The target is 30S ribosomal protein S16 from Fokinia.

Target sequence: MSLKIRLARTRGKPFRIVAADVRAPRDGKFKYNLGYYNPVLNCEPSDKFKIDLEKAEFLISQGAQVSKRVAKLMSLCTEKNIIKR

Starting nanobody, numbered sequentially along the chain: EVQLVESGGGVVQPGGSLRLSCAASGSISSSNSRAWYRQAPGKQRELVALISSTGGTYSADSVKGRFTISRVNAKDTVYLQMNSLRPEDTALYYCYMNQILGYYVDRYWGQGTLVTVSS

Backbone model:
Amino acid sequence: MSLKIRLARTRGKPFRIVAADVRAPRDGKFKYNLGYYNPVLNCEPSDKFKIDLEKAEFLISQGAQVSKRVAKLMSLCTEKNIIKR
Amino acid sequence: EVQLVESGGGVVQPGGSLRLSCAASGSISSSNSRAWYRQAPGKQRELVALISSTGGTYSADSVKGRFTISRVNAKDTVYLQMNSLRPEDTALYYCYMNQILGYYVDRYWGQGTLVTVSS
């Protein structure tokens, strides 16, 4: 099974962050809902998006691809816990 | 570039314990997750345990309650405590890491450390 973690647009709603088969149509079914991302909100980053980081990292360990946008969101999640240089 | 070095493998009797270690060196981001995989002769490589960048853990059903993964971020090292070992746990154990650097996922594998469980 070859999965990709990517954004999925919903009608009149913020993006979903999903894991879907790489062969599936973009508007088709996905296997996992991992969270949301709302780029239009002018608010704190934690209010703009939420991602199930543990599930995402698990899927990546199983070979899942990650879109550039979702990779950036994931890096922002962990940067909040980085110890200062 | 990241290098992973496993240690702690060996020969033990059934019911025994071993502790595997995996030290990472190089360009390590805080968005890294660590795992142990194993491959027994004639079988496919399988995930044994994973610890996320935030400390959450997963263990395969076959080792649940017997194996514990942990990490010490200050040392960039992960551990696998293996208790109540069985002959079917005999395998080459690989340390694994994925991390996000910028917009990309990078994946790294260790060379493996052998665990043999025999009476």

Every structure and binding outcome here comes from computation, not measurement.

## Design 1: S53E, Y103E

Our model estimates that S53E with Y103E greatly diminishes binding. In the parent, binder S53 hydrogen-bonds to target E57 through backbone and side chain, while Y103 rests against target K68 and K72. The mutant has no reliable pose. A carboxylate beside E57 may be repelled, but losing the tyrosine could also contribute.

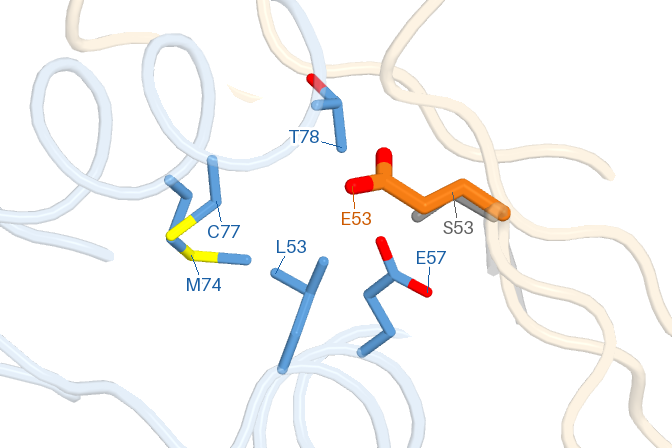
S53E overlaid on the parent's pose near target L53, E57 and M74, with the old side chain gray, the new one orange and target residues blue. These views use one predicted model apiece and draw its polar contacts as dashes; a bond that most other predictions lack is treated as absent in the text.

## Design 2: S52N, G102R

With S52N and G102R, affinity will probably decrease. Binder residue 52, in CDR2, trades target E54 for E57, and R102 forms a backbone hydrogen bond with target K72, which the glycine only grazed. Binder N98 gains a bond to target S61, but T54 loses its bond to target E54 and L47 leaves target F58. Those losses may outweigh the gains.

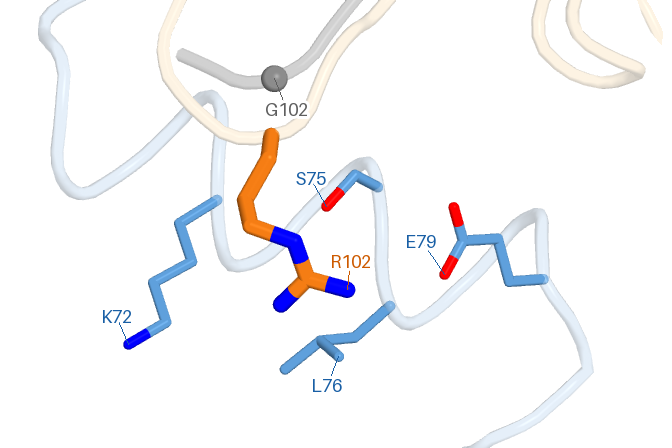
G102R beside target K72, S75, L76 and E79.

## Design 3: S52Y, T54S

The interaction made by the S52Y/T54S variant is predicted to gain strength over the parent. The serine at 52 touched only target E54, whereas the tyrosine lies across E54, E57 and F58. Binder S54 keeps the threonine's hydrogen bond to target E54, although G56 loses its own. The ring's broader coverage of the helix is the likeliest benefit, but the mutations are not separated. This design becomes the parent.

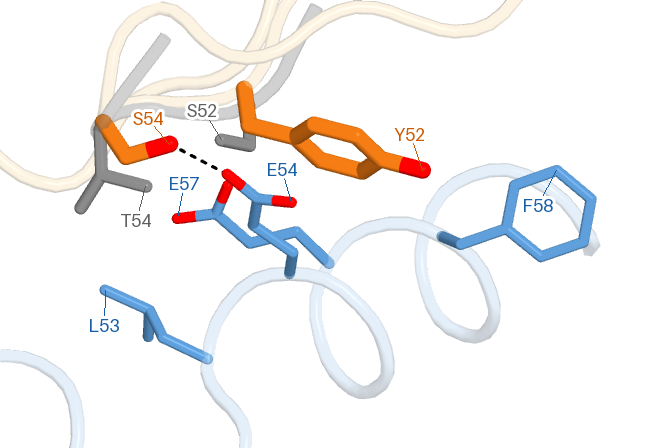
S52Y and T54S with target E54, E57 and F58.

## Design 4: Y52T, Y103H

The computed effect of Y52T and Y103H is much weaker engagement. Binder T52 hydrogen-bonds to target E54 and still touches E57, but no longer reaches F58. H103 preserves the tyrosine's contacts with target K68 and K72, so suspicion falls mainly on position 52. The parent stays.

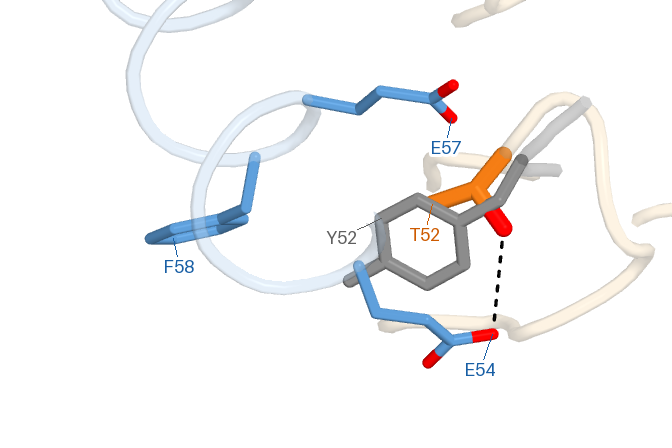
Y52T with target E54, E57 and F58.

## Design 5: S30A, I100D, Y104D

Compared with the parent, S30A, I100D and Y104D produce far looser predicted binding. Binder S30 touched target I82, I100 sat against A71 and M74, and Y104 hydrogen-bonded to K68. The model cannot place the mutant with confidence. Desolvating an aspartate against alanine and methionine is a plausible cost, though any of the mutations could matter.

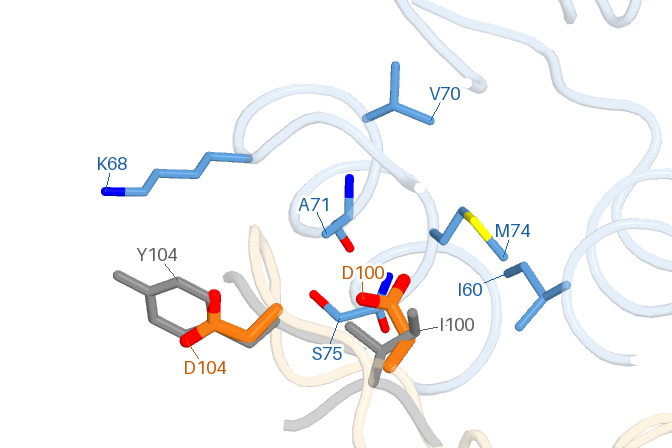
I100D and Y104D overlaid on the parent's pose near target K68, A71 and M74.

## Design 6: S31I, Y52A, S54T

We estimate that S31I, Y52A and S54T together diminish binding. Binder I31 gives up the serine's hydrogen bond to target T78. A52 reaches only target E54, and binder L50 also comes away from F58. T54 keeps its bond to target E54 and adds contact with L53, apparently too little to replace the ring.

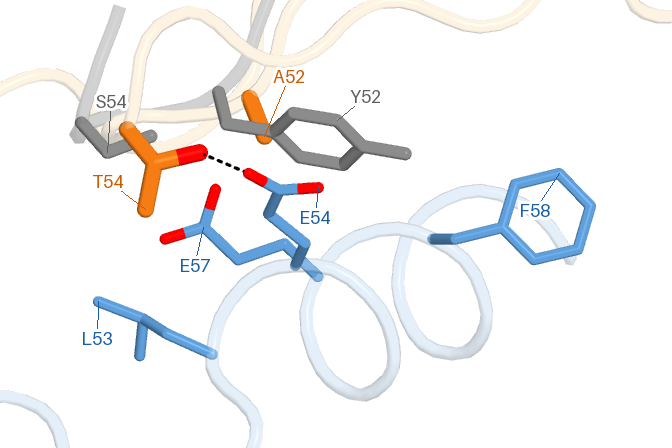
Y52A and S54T with target L53, E54, E57 and F58.

## Design 7: G56D, V105T

If G56D and V105T are introduced, affinity will probably fall sharply. Binder G56 lay at the edge of target E54, and V105 nestled against target I60 and V66. No trustworthy pose emerges. One mutation brings acid near acid and the other puts a hydroxyl on a hydrophobic patch, so either could be responsible.

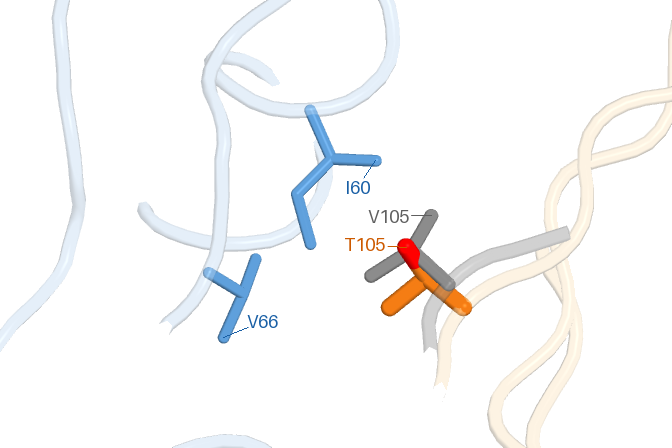
V105T overlaid on the parent's pose beside target I60 and V66.

## Design 8: S31I, N98L

The S31I/N98L variant is predicted to bind more strongly than the parent. Binder L98, in CDR3, meets target I60 as the asparagine did, but with a nonpolar side chain that should suit it better. I31 again lets go of target T78. Meanwhile binder N32 gains a hydrogen bond to target E57, G102 bonds to the K72 backbone, and Y104 leaves K68. Leucine is an appealing explanation, though not an isolated one, and both mutations carry forward.

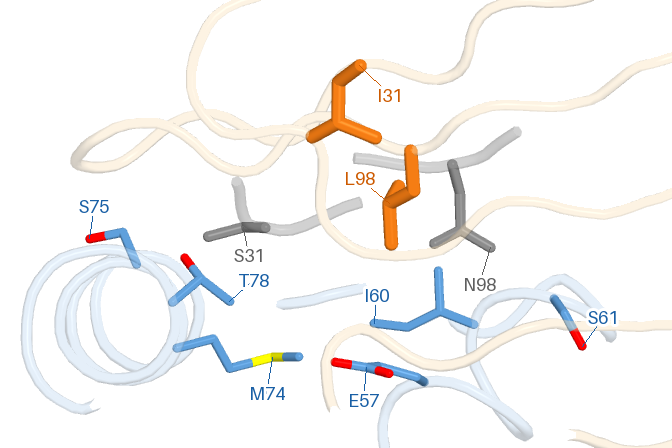
N98L and S31I with target E57, I60, S61 and T78.

## Design 9: I100V, D106S

Predicted engagement with I100V and D106S is comparable to the parent's. The shorter binder V100 loses target A71 but keeps M74 and S75, while position 106 makes no lasting contact as either residue. A smaller hydrophobe seems adequate at 100. Neither mutation is adopted here.

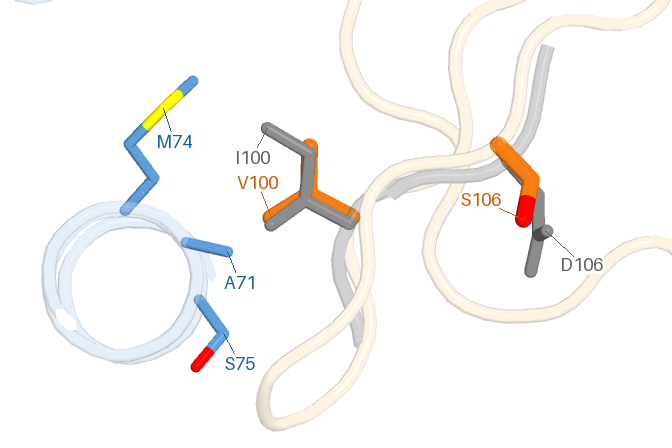
I100V and D106S, with target A71, M74 and S75.

## Design 10: S33N, Y52N

S33N and Y52N give far looser computed binding than the parent. Binder S33 leaned on target E57, beside the stretch from E54 to F58 covered by Y52. The mutant has no dependable pose, so I can only infer that changing both neighbors of E57 unsettles this side of the interface.

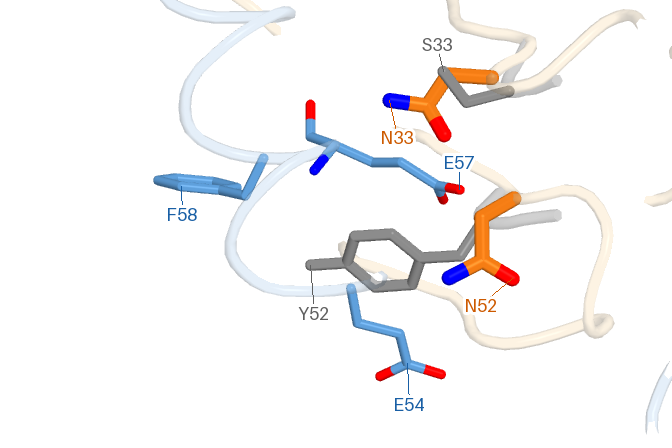
Y52N and S33N overlaid on the parent's pose near target E54, E57 and F58.

## Design 11: Y52H, L98I

The model estimates that Y52H with L98I reduces binding. Binder H52 stays against target E54 and E57 and hydrogen-bonds to the latter, but misses F58, as L50 now does too. I98 keeps target I60 and adds S61. A smaller, more polar ring apparently cannot stand in for tyrosine, although the branching at 98 may share the blame.

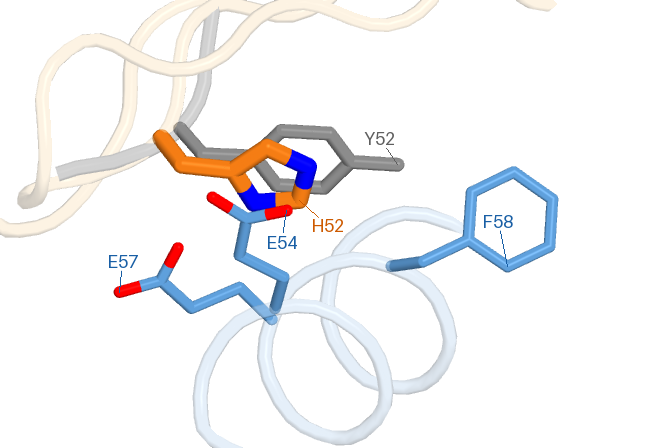
Y52H with target E54, E57 and F58.

## Design 12: Y52R, R107D

With Y52R and R107D, affinity is expected to drop steeply. Besides removing the binder's ring from target F58, this replaces R107, which donated hydrogen bonds to the backbone of target I60 and A64. Aspartate cannot do that. The pose is uncertain, and any attraction between R52 and the target's glutamates seems insufficient.

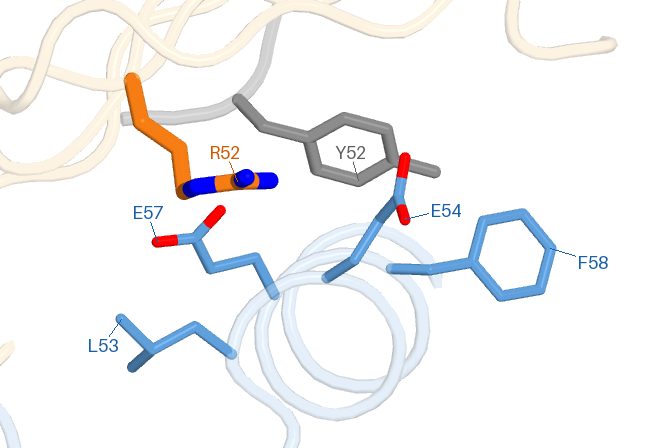
Y52R near target E54, E57 and F58.

## Design 13: Y103S, R107K

The Y103S/R107K variant roughly keeps the parent's predicted strength. Binder S103 retains target K68 but loses K72, and K107 still bonds to the backbone of target I60, though not A64. So the ring at 103 looks dispensable, and another cationic donor can serve at 107. The parent is unchanged.

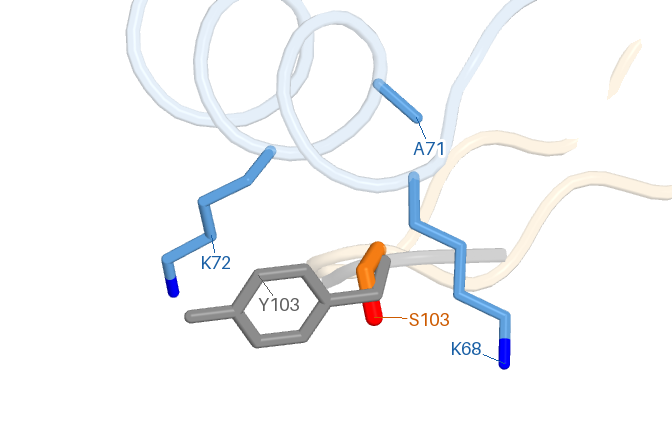
Y103S with target K68, A71 and K72.

## Design 14: Y52N, S54T

The modelled effect of Y52N and S54T is a large loss of engagement. Binder N52 touches target E54 and E57 but not F58, and T54 loses the serine's hydrogen bond to target E54. Binder L50 also withdraws from target F58 and S61. Threonine made that bond in earlier designs, so the missing ring is the likelier origin.

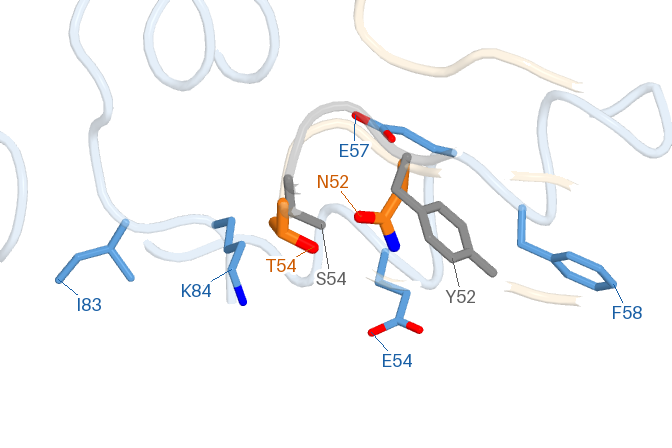
Y52N and S54T with target E54, E57 and F58.

## Design 15: Y52V, I100K

Relative to the parent, Y52V and I100K produce much looser predicted binding. Binder Y52 spanned target E54 to F58, and I100 covered A71, M74 and S75. With no convincing pose, the causes remain inferences: valine is probably too short, and lysine, like aspartate earlier, brings charge to a largely nonpolar site.

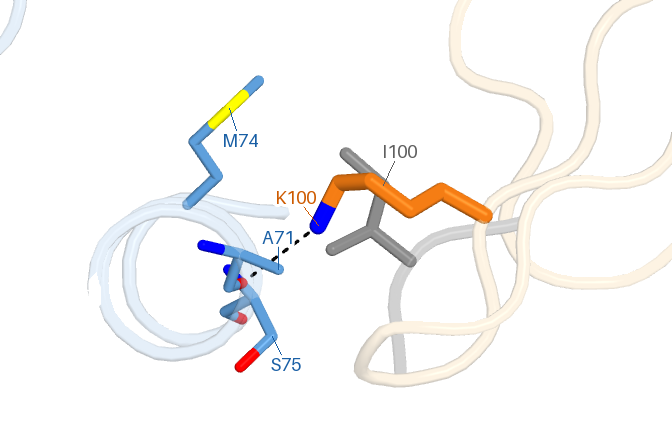
I100K near target A71, M74 and S75.

## Design 16: Y52L, V105G

Our model estimates that Y52L with V105G greatly weakens binding. Binder L52 keeps target E54 and E57 but falls short of F58, suggesting that hydrophobicity alone is not enough. G105 abandons the valine's contact with target V66. New contacts elsewhere, including binder Y104 with target K68, do not appear to compensate.

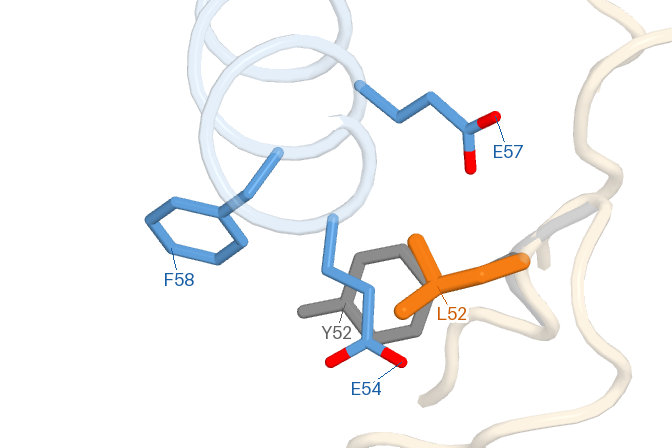
Y52L with target E54, E57 and F58.

## Design 17: L50F, Y52K, G102Y

Given L50F, Y52K and G102Y, affinity will probably decrease a great deal. Binder L50 and Y52 both lay against target F58, and G102 bonded to the K72 backbone. The mutant cannot be docked reliably. Reshaping both F58 partners is a plausible cause, and the effect of tyrosine at 102 cannot be separated from it.

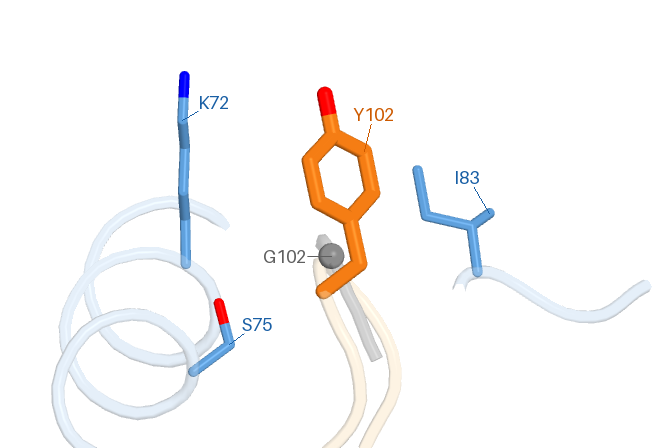
G102Y near target K72, S75 and I83.

## Design 18: R34M, I100V, G102Q

The R34M/I100V/G102Q variant gains predicted strength over the parent. Binder Q102 preserves the backbone bond to target K72 and now also packs against that residue. V100 holds target M74 and S75 but not A71, while position 34 has no persistent target contact before or after. Binder L98 picks up target E57 as N32 releases it. Since I100V looked neutral alongside D106S, the gain may come from Q102 or an indirect effect of M34. All three mutations carry forward.

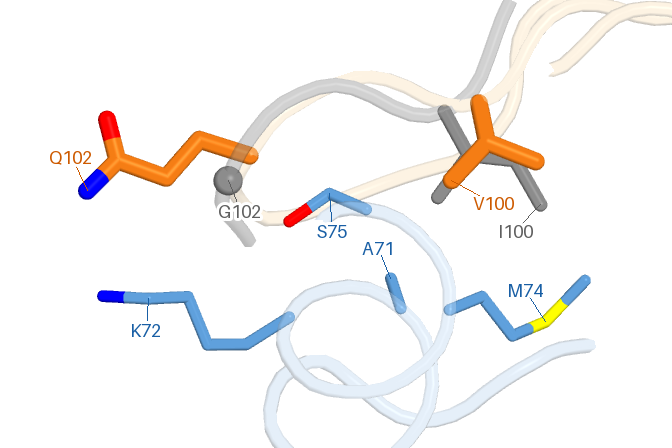
I100V and G102Q with target K72, M74 and S75.

## Design 19: L50T, S53K

Computed engagement with L50T and S53K is far below the parent's. Binder L50 touched target F58, and S53 hydrogen-bonded to target E57. No credible pose remains. Both charges have now been tried at 53, always with another mutation, which hints that serine's small size and bonding geometry matter more than charge.

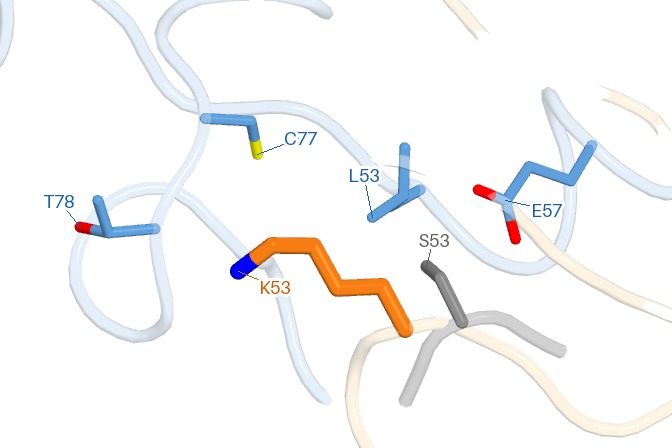
S53K near target L53, E57, C77 and T78.

## The final design

Design 18 is the best overall, carrying S31I, R34M, S52Y, T54S, N98L, I100V and G102Q. Its interface is confidently modelled, and it is predicted to bind far better than the start.

Final sequence: EVQLVESGGGVVQPGGSLRLSCAASGSISSINSMAWYRQAPGKQRELVALIYSSGGTYSADSVKGRFTISRVNAKDTVYLQMNSLRPEDTALYYCYMLQVLQYYVDRYWGQGTLVTVSS

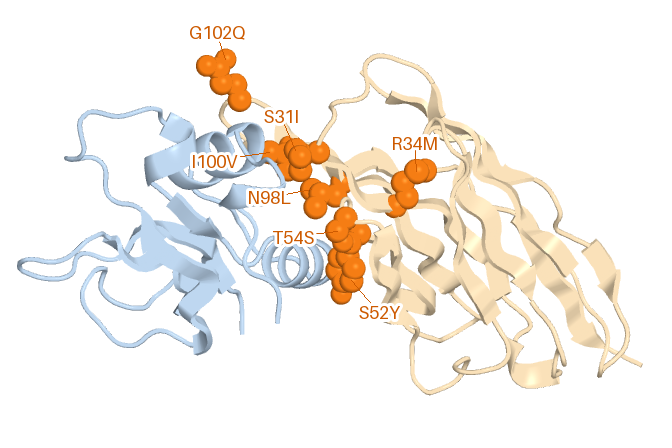
The final complex, with the target pale blue, the binder pale orange and side chains that differ from the start as orange spheres.

## What this target wants

The predictions favor covering the target helix from E54 to S61. Tyrosine at binder position 52 is the clearest preference: no other residue modelled there is seen to reach target F58, and every design replacing it fares worse, albeit always with other mutations. Binder L47, L50 and Y58 also surround F58. Small hydroxyl residues at binder 53 and 54 suit target E57 and E54, and framework Y37 bonds to the backbone of target S61.

In CDR3, the predictions favor aliphatic side chains: leucine at 98 against target I60, valine at 105 against I60 and V66, and valine or isoleucine at 100 against M74 and S75. Arginine or lysine at 107 supplies a donor to the target backbone, glutamine fits at 102 beside target K72, and position 103 tolerates serine.

They argue against charge at binder 53 or 100, acid at 107, and polar or missing side chains at 105, although each warning rests on combined mutations. Above all, the target's exposed glutamates are no reason to swap the ring at 52 for a positive charge.